The target is the bacterial toxin RelG.

Target sequence: MAEYKVYFRESVEKDFSTIPKKDLQKILRRIAALPEDPRPQRHEKLTGQERYRIRQGRYRIVYSIQDKELTVWVVKVGHRKDIYR

Starting nanobody, numbered sequentially along the chain: EVQLVESGGGVVQPGRSLRLSCAASGFTFSRYNMHWVRQAPGKGLEWIGYIDSDGTTKYNPSLKSLVTISRDDSTNTLYLQMNSLRAEDTAIYYCAKGFLTGPILRNYLYFPYWGKGTLVTVSS

The two are predicted to dock like this:
């Protein structure tokens, strides 16, 4: 049974600071499932980068997987409307 | 379902000691880093420290001499021992379940699961 460690890019702290507490808790719980299943059923693999995207409500969680090192790096977390703003 | 329930809070006089407990269920407690965090009235969250799965502890440098974190994996219980309490130690104290990870502890108080908190009031 593979258990991936979760790391966060430094910039993700700023992403988290803009997210309401209740939504953030759901996002963190979705991330907490990645150690046991880093490629969940509804993931999207982003072309050419070994990057993955999953959704939690109106938010997207972008992460990378390093299978040899059993690590997941959370790269960005943002509301679907971030681009619109 | 992950549950974390803190207990042991209350009103204490300055200079006294207090031991808080956190009962954990719904996950394999022994595999996870566990954290204590507090929030004083009108203030932001202040990380107190953690204990990892092998018993290694790290503490907020400003609180290091005042606190001790321990765990009992046989009872799924996390502890916080606080000594020489002062009025500024009045806060809601939370336990939190960390990720399976290394250095998320660097200034980031983002945990997927928190207890409801226990209030400690230090009153002269």
């Amino acid at each position: 049974m593979a258990e991936y460690k979760v790391y966060f890019r430094e910039s993700v702290e700023k992403d988290f600071s803009t997210i309401p507490k209740k939504d953030l808790q759901k996002i963190l719980r979705r991330i907490a499932a990645l150690p046991e299943d880093p490629r969940p059923q509804r993931h999207e693999k982003l072309t050419g980068q070994e990057r993955y995207r999953i959704r939690q409500g109106r938010y997207r969680i972008v992460y990378s997987i390093q299978d040899k090192e059993l690590t997941v790096w959370v790269v960005k977390v943002g509301h679907r409307k971030d681009i619109y703003r | 379902e992950v549950q974390l329930v803190e207990s042991g809070g209350g009103v204490v006089q300055p200079g006294r000691s207090l031991r808080l407990s956190c009962a954990a269920s719904g996950f394999t407690f022994s595999r996870y880093n566990m954290h204590w965090v507090r929030q004083a009235p009108g203030k932001g969250l202040e990380w107190i420290g953690y204990i990892d799965s092998d018993g290694t502890t790290k503490y907020n440098p400003s609180l290091k001499s005042l606190v001790t974190i321990s765990r009992d994996d046989s009872t799924n219980t996390l502890y916080l021992q606080m000594n020489s309490l002062r009025a500024e130690d009045t806060a809601i104290y939370y336990c939190a379940k960390g990720f399976l990870t290394g250095p998320i502890l660097r200034n980031y108080l983002y945990f997927p699961y928190w207890g409801k908190g226990t209030l400690v009031t230090v009153s002269s």

All structures and binding outcomes here are computed predictions, not measurements.

Trial 1. Does R31L+F99L weaken or strengthen binding relative to the parent sequence, meaning the best design so far?

Result: It greatly weakens predicted binding, so the starting nanobody remains the parent sequence. There, R31 in CDR1 forms a salt bridge with target E3, and F99 in CDR3 rests on target V6, F8, L28, I31 and A32. The variant cannot be placed reliably. Losing the charge, shrinking the hydrophobic side chain, or both could be responsible.

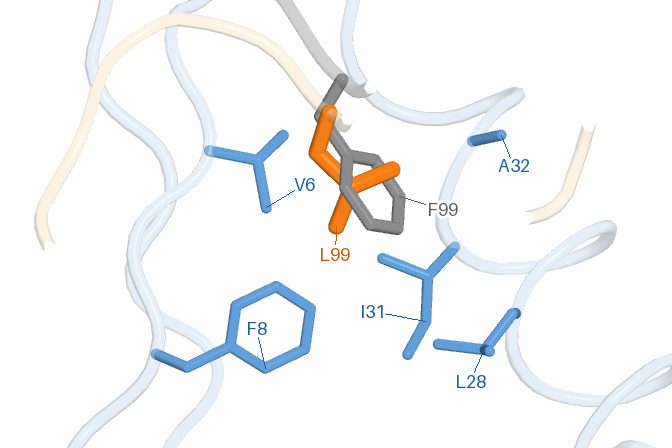
F99L, with the old side chain gray, the new one orange, and target V6, F8, L28, I31 and A32 blue. Here and below, any dashes link polar atoms that lie close in one sampled model; only those that persist from model to model count as bonds in the text.

Trial 2. Is it true that L100Y+P103E binds more poorly than the parent sequence?

Result: No, it is predicted to bind far more strongly, and both mutations are carried forward. Y100 keeps leucine's contact with target E3 and its backbone hydrogen bond to V6, while also reaching target Y4, K5 and P35. E103 lies against target Y7, as proline did. The ring's wider coverage plausibly helps, though neither mutation is tested alone.

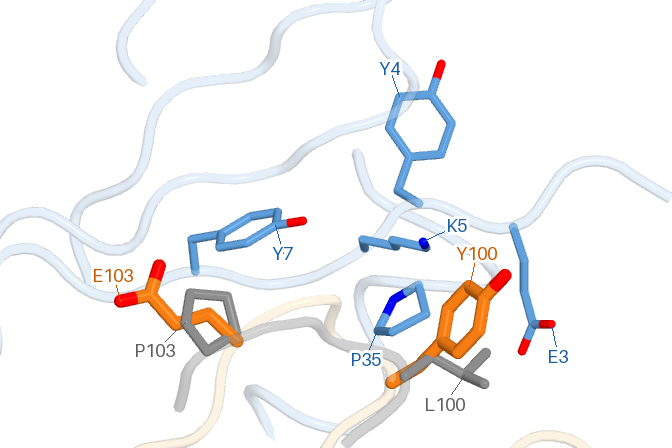
L100Y+P103E with target E3, Y4, K5, Y7 and P35.

Trial 3. Does F111L+Y113F make a better, worse or equivalent binder?

Result: A better binder, by prediction, and it becomes the parent sequence. Binder position 111 keeps its backbone hydrogen bond to target Q25, and 113 still leans on target R29. Binder R106 gains a backbone hydrogen bond to target E13, but the mutated residues' own contacts do not explain the improvement.

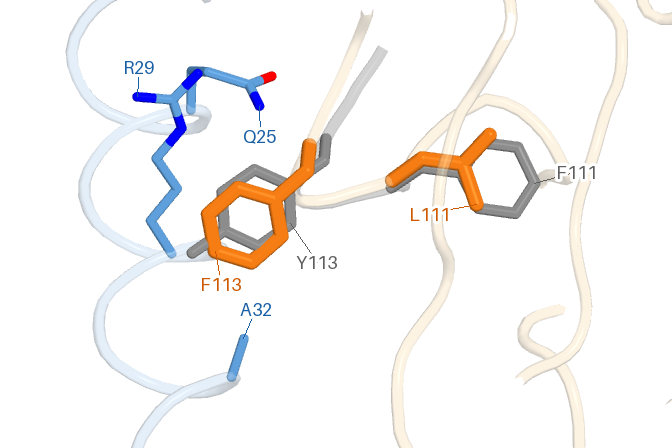
F111L+Y113F with target Q25, R29 and A32.

Trial 4. Is Y100W+L105V better than, worse than or the same as the parent sequence?

Result: Far worse in predicted binding. In the parent sequence, Y100 covers target E3, Y4, K5 and P35, and L105 meets target F8 and E13. No dependable complex emerges for the variant. Tryptophan may be too bulky, or valine too short.

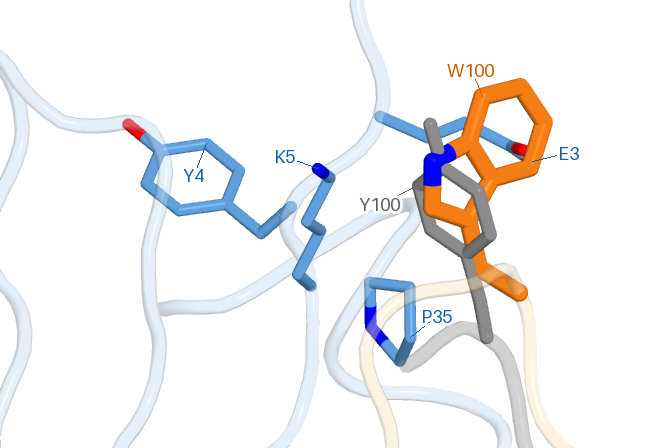
Y100W with target E3, Y4, K5 and P35.

Trial 5. Does Y100F+L105Y weaken or strengthen binding?

Result: It sharply weakens modelled binding. F100 preserves tyrosine's contacts, but Y105 touches only target F8, giving up E13. Binder G102 also loses its backbone hydrogen bond to target Y7. A larger residue at 105 may displace the loop, although the missing hydroxyl at 100 could matter too.

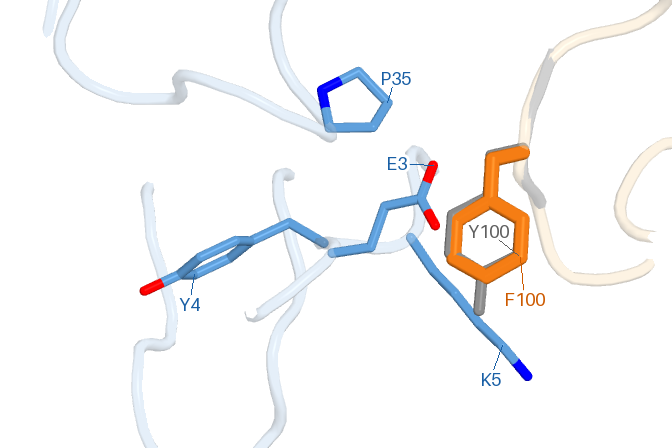
Y100F with target E3, Y4, K5 and P35.

Trial 6. Would a colleague be correct that L105F+F113Y binds more poorly than the parent sequence?

Result: Yes, predicted binding is weaker. F105 adds target F16 to leucine's F8 and E13 contacts, and Y113 adds target A32 to R29. However, binder G102 again loses its bond to target Y7. Touching more residues apparently need not mean fitting better.

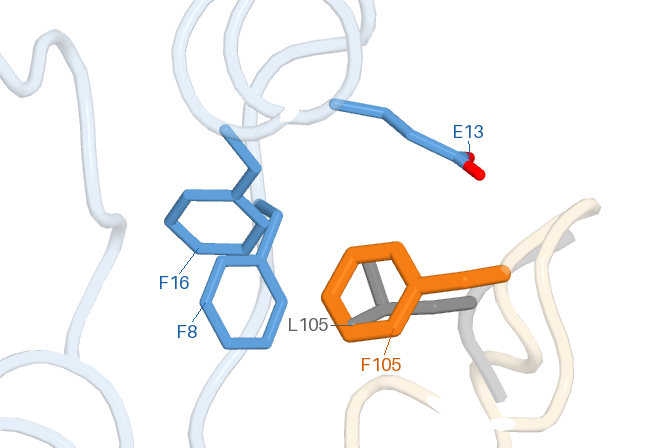
L105F with target F8, E13 and F16.

Trial 7. How would you rate Y110L+L111I: better binder, worse binder or equivalent?

Result: A far worse binder, as computed. Y110 lies against target F16 and L24, whereas L110 leaves L24 and meets target E13, F16 and L28. I111 retains the backbone bond to target Q25, but binder G102 loses its bond to target Y7. Removing the ring, or branching closer to the backbone at 111, may reseat the loop.

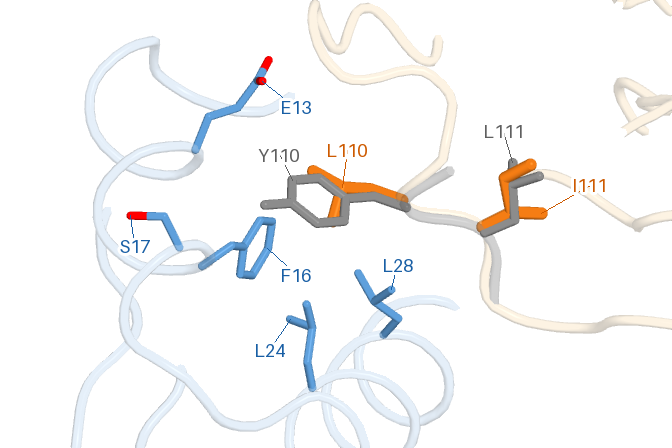
Y110L+L111I with target E13, F16, S17, L24 and L28.

Trial 8. Is Y100P+L105P better, worse or the same for binding?

Result: Much worse, by prediction. P100 keeps target E3, P35 and the backbone bond to V6, but loses Y4 and K5. P105 gives up target F8 and E13 and finds no lasting partner. Binder F99 gains contact with target V6, yet the two compact, rigid prolines probably cover too little surface or distort the loop.

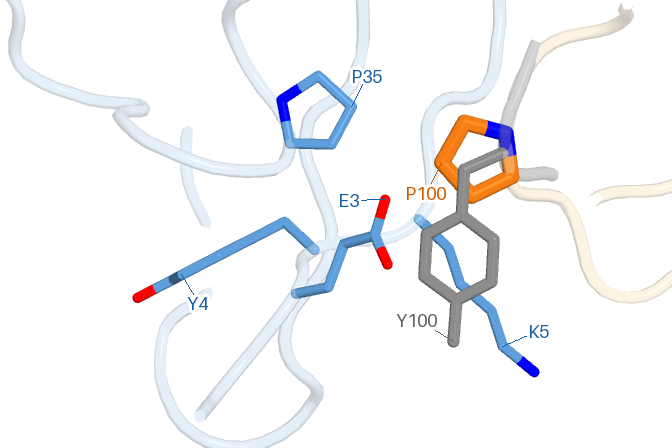
Y100P with target E3, Y4, K5 and P35.

Trial 9. Does F99I+F113K strengthen or weaken binding?

Result: It greatly weakens predicted binding. The mutations remove one ring from target F8, L28, I31 and A32 and another from target R29, leaving the binder's placement uncertain. Isoleucine may underfill the hydrophobic patch, and lysine may repel the positively charged arginine.

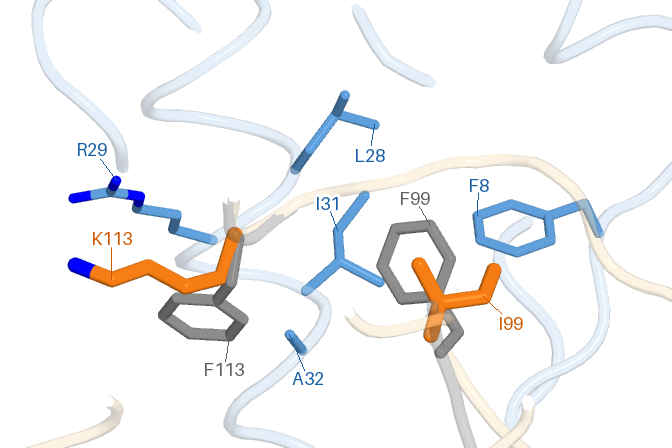
F99I+F113K overlaid on the parent sequence's pose, with target F8, L28, R29, I31 and A32.

Trial 10. Is it true that F99H+G102L binds less well than the parent sequence?

Result: Yes, far less well in the prediction. Binder F99 normally sits among target F8, L28, I31 and A32, while G102 makes a backbone bond to target Y7. The variant has no reliable bound arrangement. Histidine may be too polar for that patch, and leucine may crowd a backbone suited to glycine.

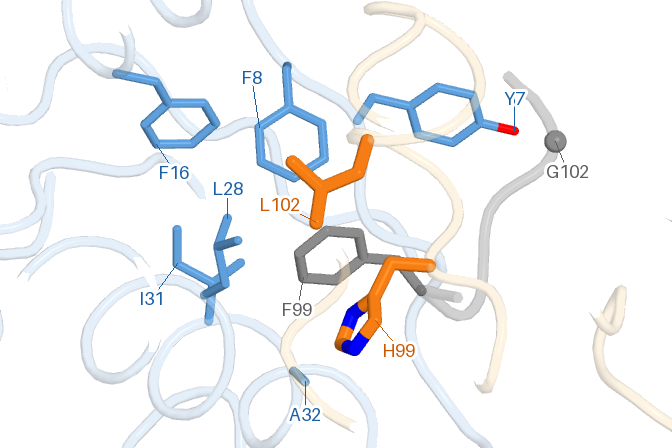
F99H+G102L overlaid on the parent sequence's pose, with target Y7, F8, F16, L28, I31 and A32.

Trial 11. Is F99G+L105F a better, worse or equivalent binder?

Result: A much worse binder, as modelled. Glycine removes the side chain covering target F8, L28, I31 and A32, while phenylalanine enlarges the one beside target F8 and E13. The variant cannot be positioned with confidence. Since L105F allows a defined complex in trial 6, F99G is the likelier cause.

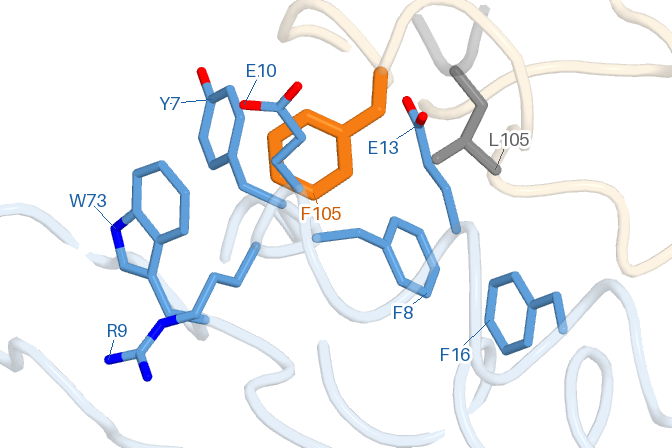
L105F with target residues including F8, E13 and F16.

Trial 12. Compared with the parent sequence, is Y32L+L105D better, worse or the same?

Result: Far worse in computed binding. Leucine cannot replace the hydrogen bond from Y32, in CDR1, to target E3. Aspartate puts a negative charge where binder L105 meets target F8 and the acidic E13. Either could hurt, but the modelled complex is too uncertain to show new contacts.

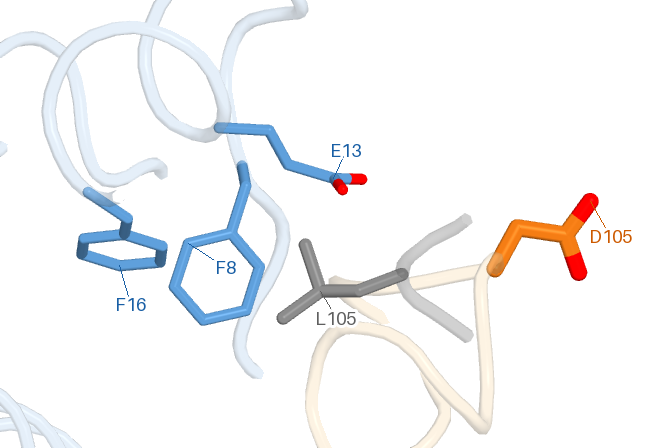
L105D overlaid on the parent sequence's pose, with target F8, E13 and F16.

Trial 13. Does Y100P+T101S weaken or strengthen binding?

Result: It weakens predicted binding. Of tyrosine's partners, P100 retains only target P35. T101 hydrogen-bonds to the backbone of target V6, whereas S101 merely grazes K5 and V6. Binder G102 loses its bond to target Y7, while L105 gains target F16. The loop seems to loosen from the target's strand. The drop is smaller than in trial 8, suggesting that, alongside Y100P, T101S costs less than L105P.

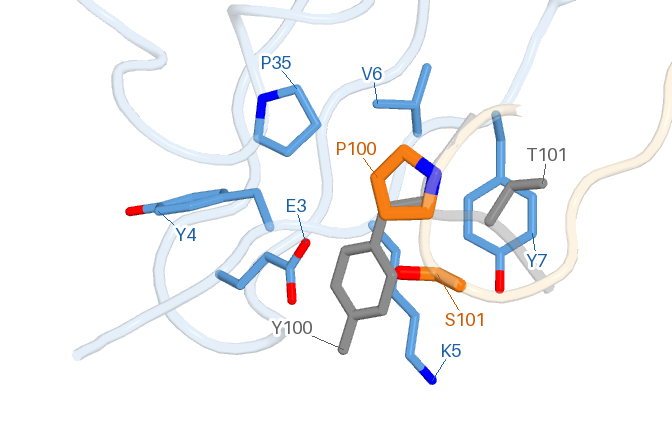
Y100P+T101S with target E3, Y4, K5, V6, Y7 and P35.

Trial 14. Is it the case that L105N+P112G binds more poorly than the parent sequence?

Result: Yes, it is expected to bind much more poorly. Binder L105 contacts target F8 and E13, and P112 nestles against target L28, R29 and A32, with backbone bonds to Q25 and R29. The variant yields no trustworthy placement. Asparagine may be too polar, while glycine sacrifices both proline's surface and its rigidity.

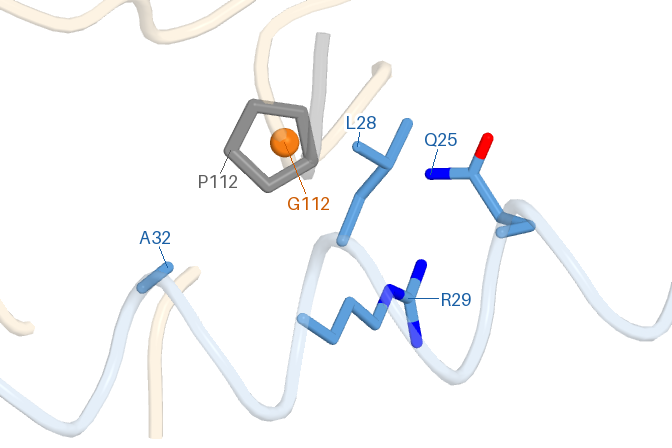
P112G overlaid on the parent sequence's pose, with target Q25, L28, R29 and A32.

Trial 15. How does T101E+Y110R rate: better binder, worse binder or equivalent?

Result: A far worse binder, by prediction. T101 bonds to the backbone of target V6 and Y110 covers target F16 and L24, but their replacements' contacts are unresolved. Glutamate lacks threonine's hydrogen-bond donor, and arginine brings charge to a hydrophobic surface, so both are plausible mismatches.

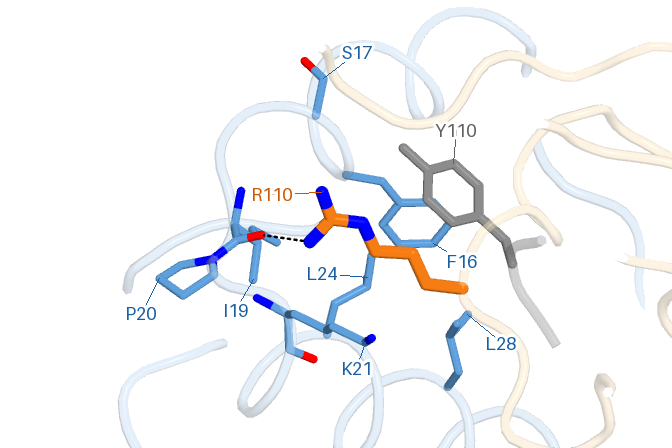
Y110R with target residues including F16, K21, L24 and L28.

Trial 16. Is Y110E+P112D better, worse or the same for binding RelG?

Result: Much worse, as modelled. Y110 and P112 together cover target F16, L24, L28, R29 and A32, and with two acids in their place no convincing complex appears. Burying carboxylates on this mostly nonpolar surface probably costs more than attraction to target R29 could repay.

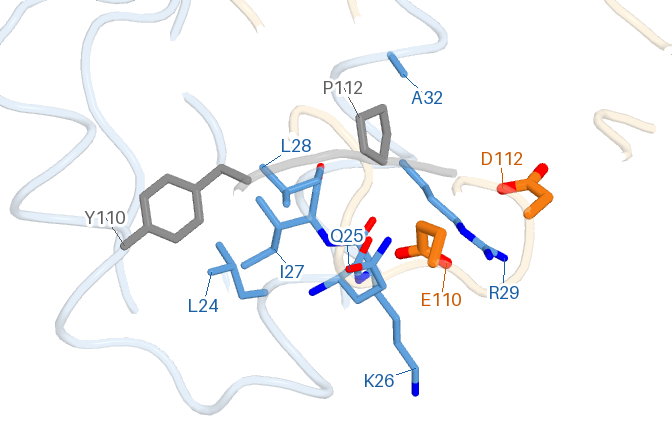
Y110E+P112D overlaid on the parent sequence's pose, with target residues including L24, Q25, L28, R29 and A32.

Trial 17. Does Y100K+F113E strengthen or weaken binding?

Result: It greatly weakens computed binding. Both residues turn existing contacts into salt bridges, K100 with target E3 and E113 with target R29. K100 keeps target P35 and the bond to V6 but loses Y4 and K5. Binder G102 loses its bond to target Y7, while L105 gains target F16. The charge pairs, which compete with water, seem poor substitutes for the rings.

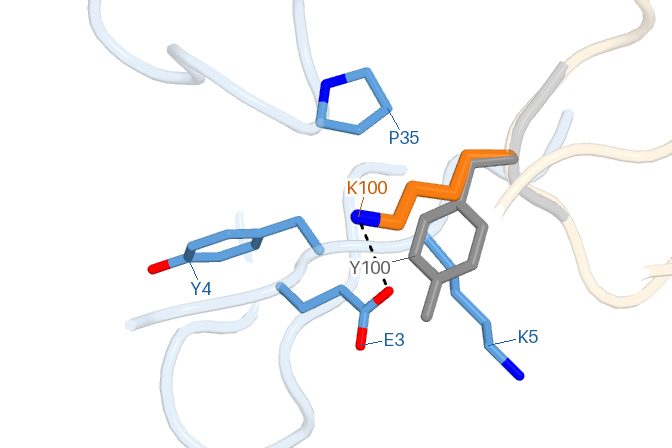
Y100K with target E3, Y4, K5 and P35.

Trial 18. Is it true that Y110L+P112V binds more poorly than the parent sequence?

Result: Yes, predicted binding is far weaker. The mutations replace the tyrosine on target F16 and L24 and the proline on target L28, R29 and A32, and the bound position becomes uncertain. Y110L still permits a defined complex in trial 7, despite a large drop, so losing proline may do additional harm.

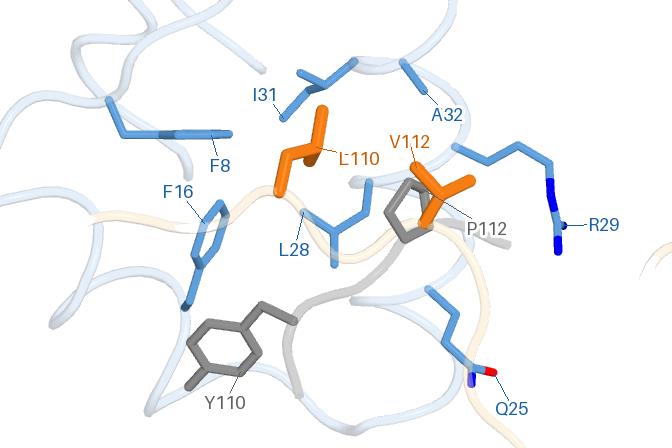
Y110L+P112V with target residues including F16, Q25, L28, R29 and A32.

The best design overall comes from trial 3 and carries L100Y+P103E+F111L+Y113F. It is predicted to bind far better than the starting nanobody, with a confidently modelled interface.

Final sequence: EVQLVESGGGVVQPGRSLRLSCAASGFTFSRYNMHWVRQAPGKGLEWIGYIDSDGTTKYNPSLKSLVTISRDDSTNTLYLQMNSLRAEDTAIYYCAKGFYTGEILRNYLYLPFWGKGTLVTVSS

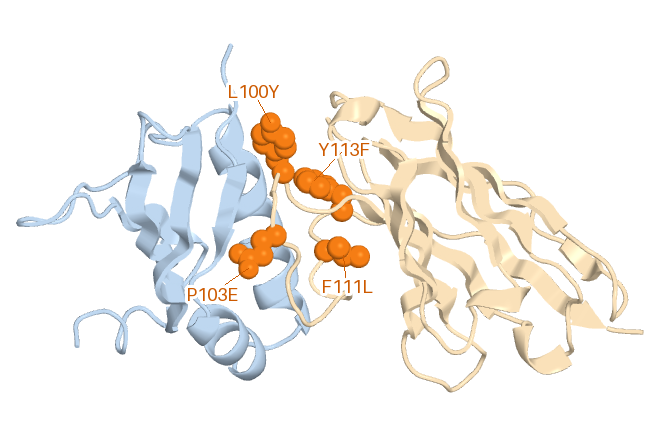
The final complex, with RelG pale blue, the binder pale orange and side chains that differ from the start as orange spheres.

The predictions favor a binder whose CDR3 lays nonpolar side chains across RelG's helices and hydrogen-bonds along its strand. Because mutations come in pairs, each position's preference is an inference. On the helical side, the favored residues are aromatic F99 against target L28, I31, A32 and the neighboring strand's F8, aromatic Y110 against target F16 and L24, and rigid P112 against target L28, R29 and A32, flanked by L111 and F113.

Along the strand, they favor tyrosine at binder position 100, spanning target E3, Y4, K5 and nearby P35, then T101 and G102 to hydrogen-bond with target V6 and Y7, with E103 resting on Y7. A medium-sized hydrophobic leucine suits 105, and binder R31 and Y32 supply polar partners for target E3. The predictions disfavor removing the rings at 99, 100, 110 or 112, resizing L105, placing charge on the hydrophobic patches, and trading aromatic packing or strand hydrogen bonds for salt bridges.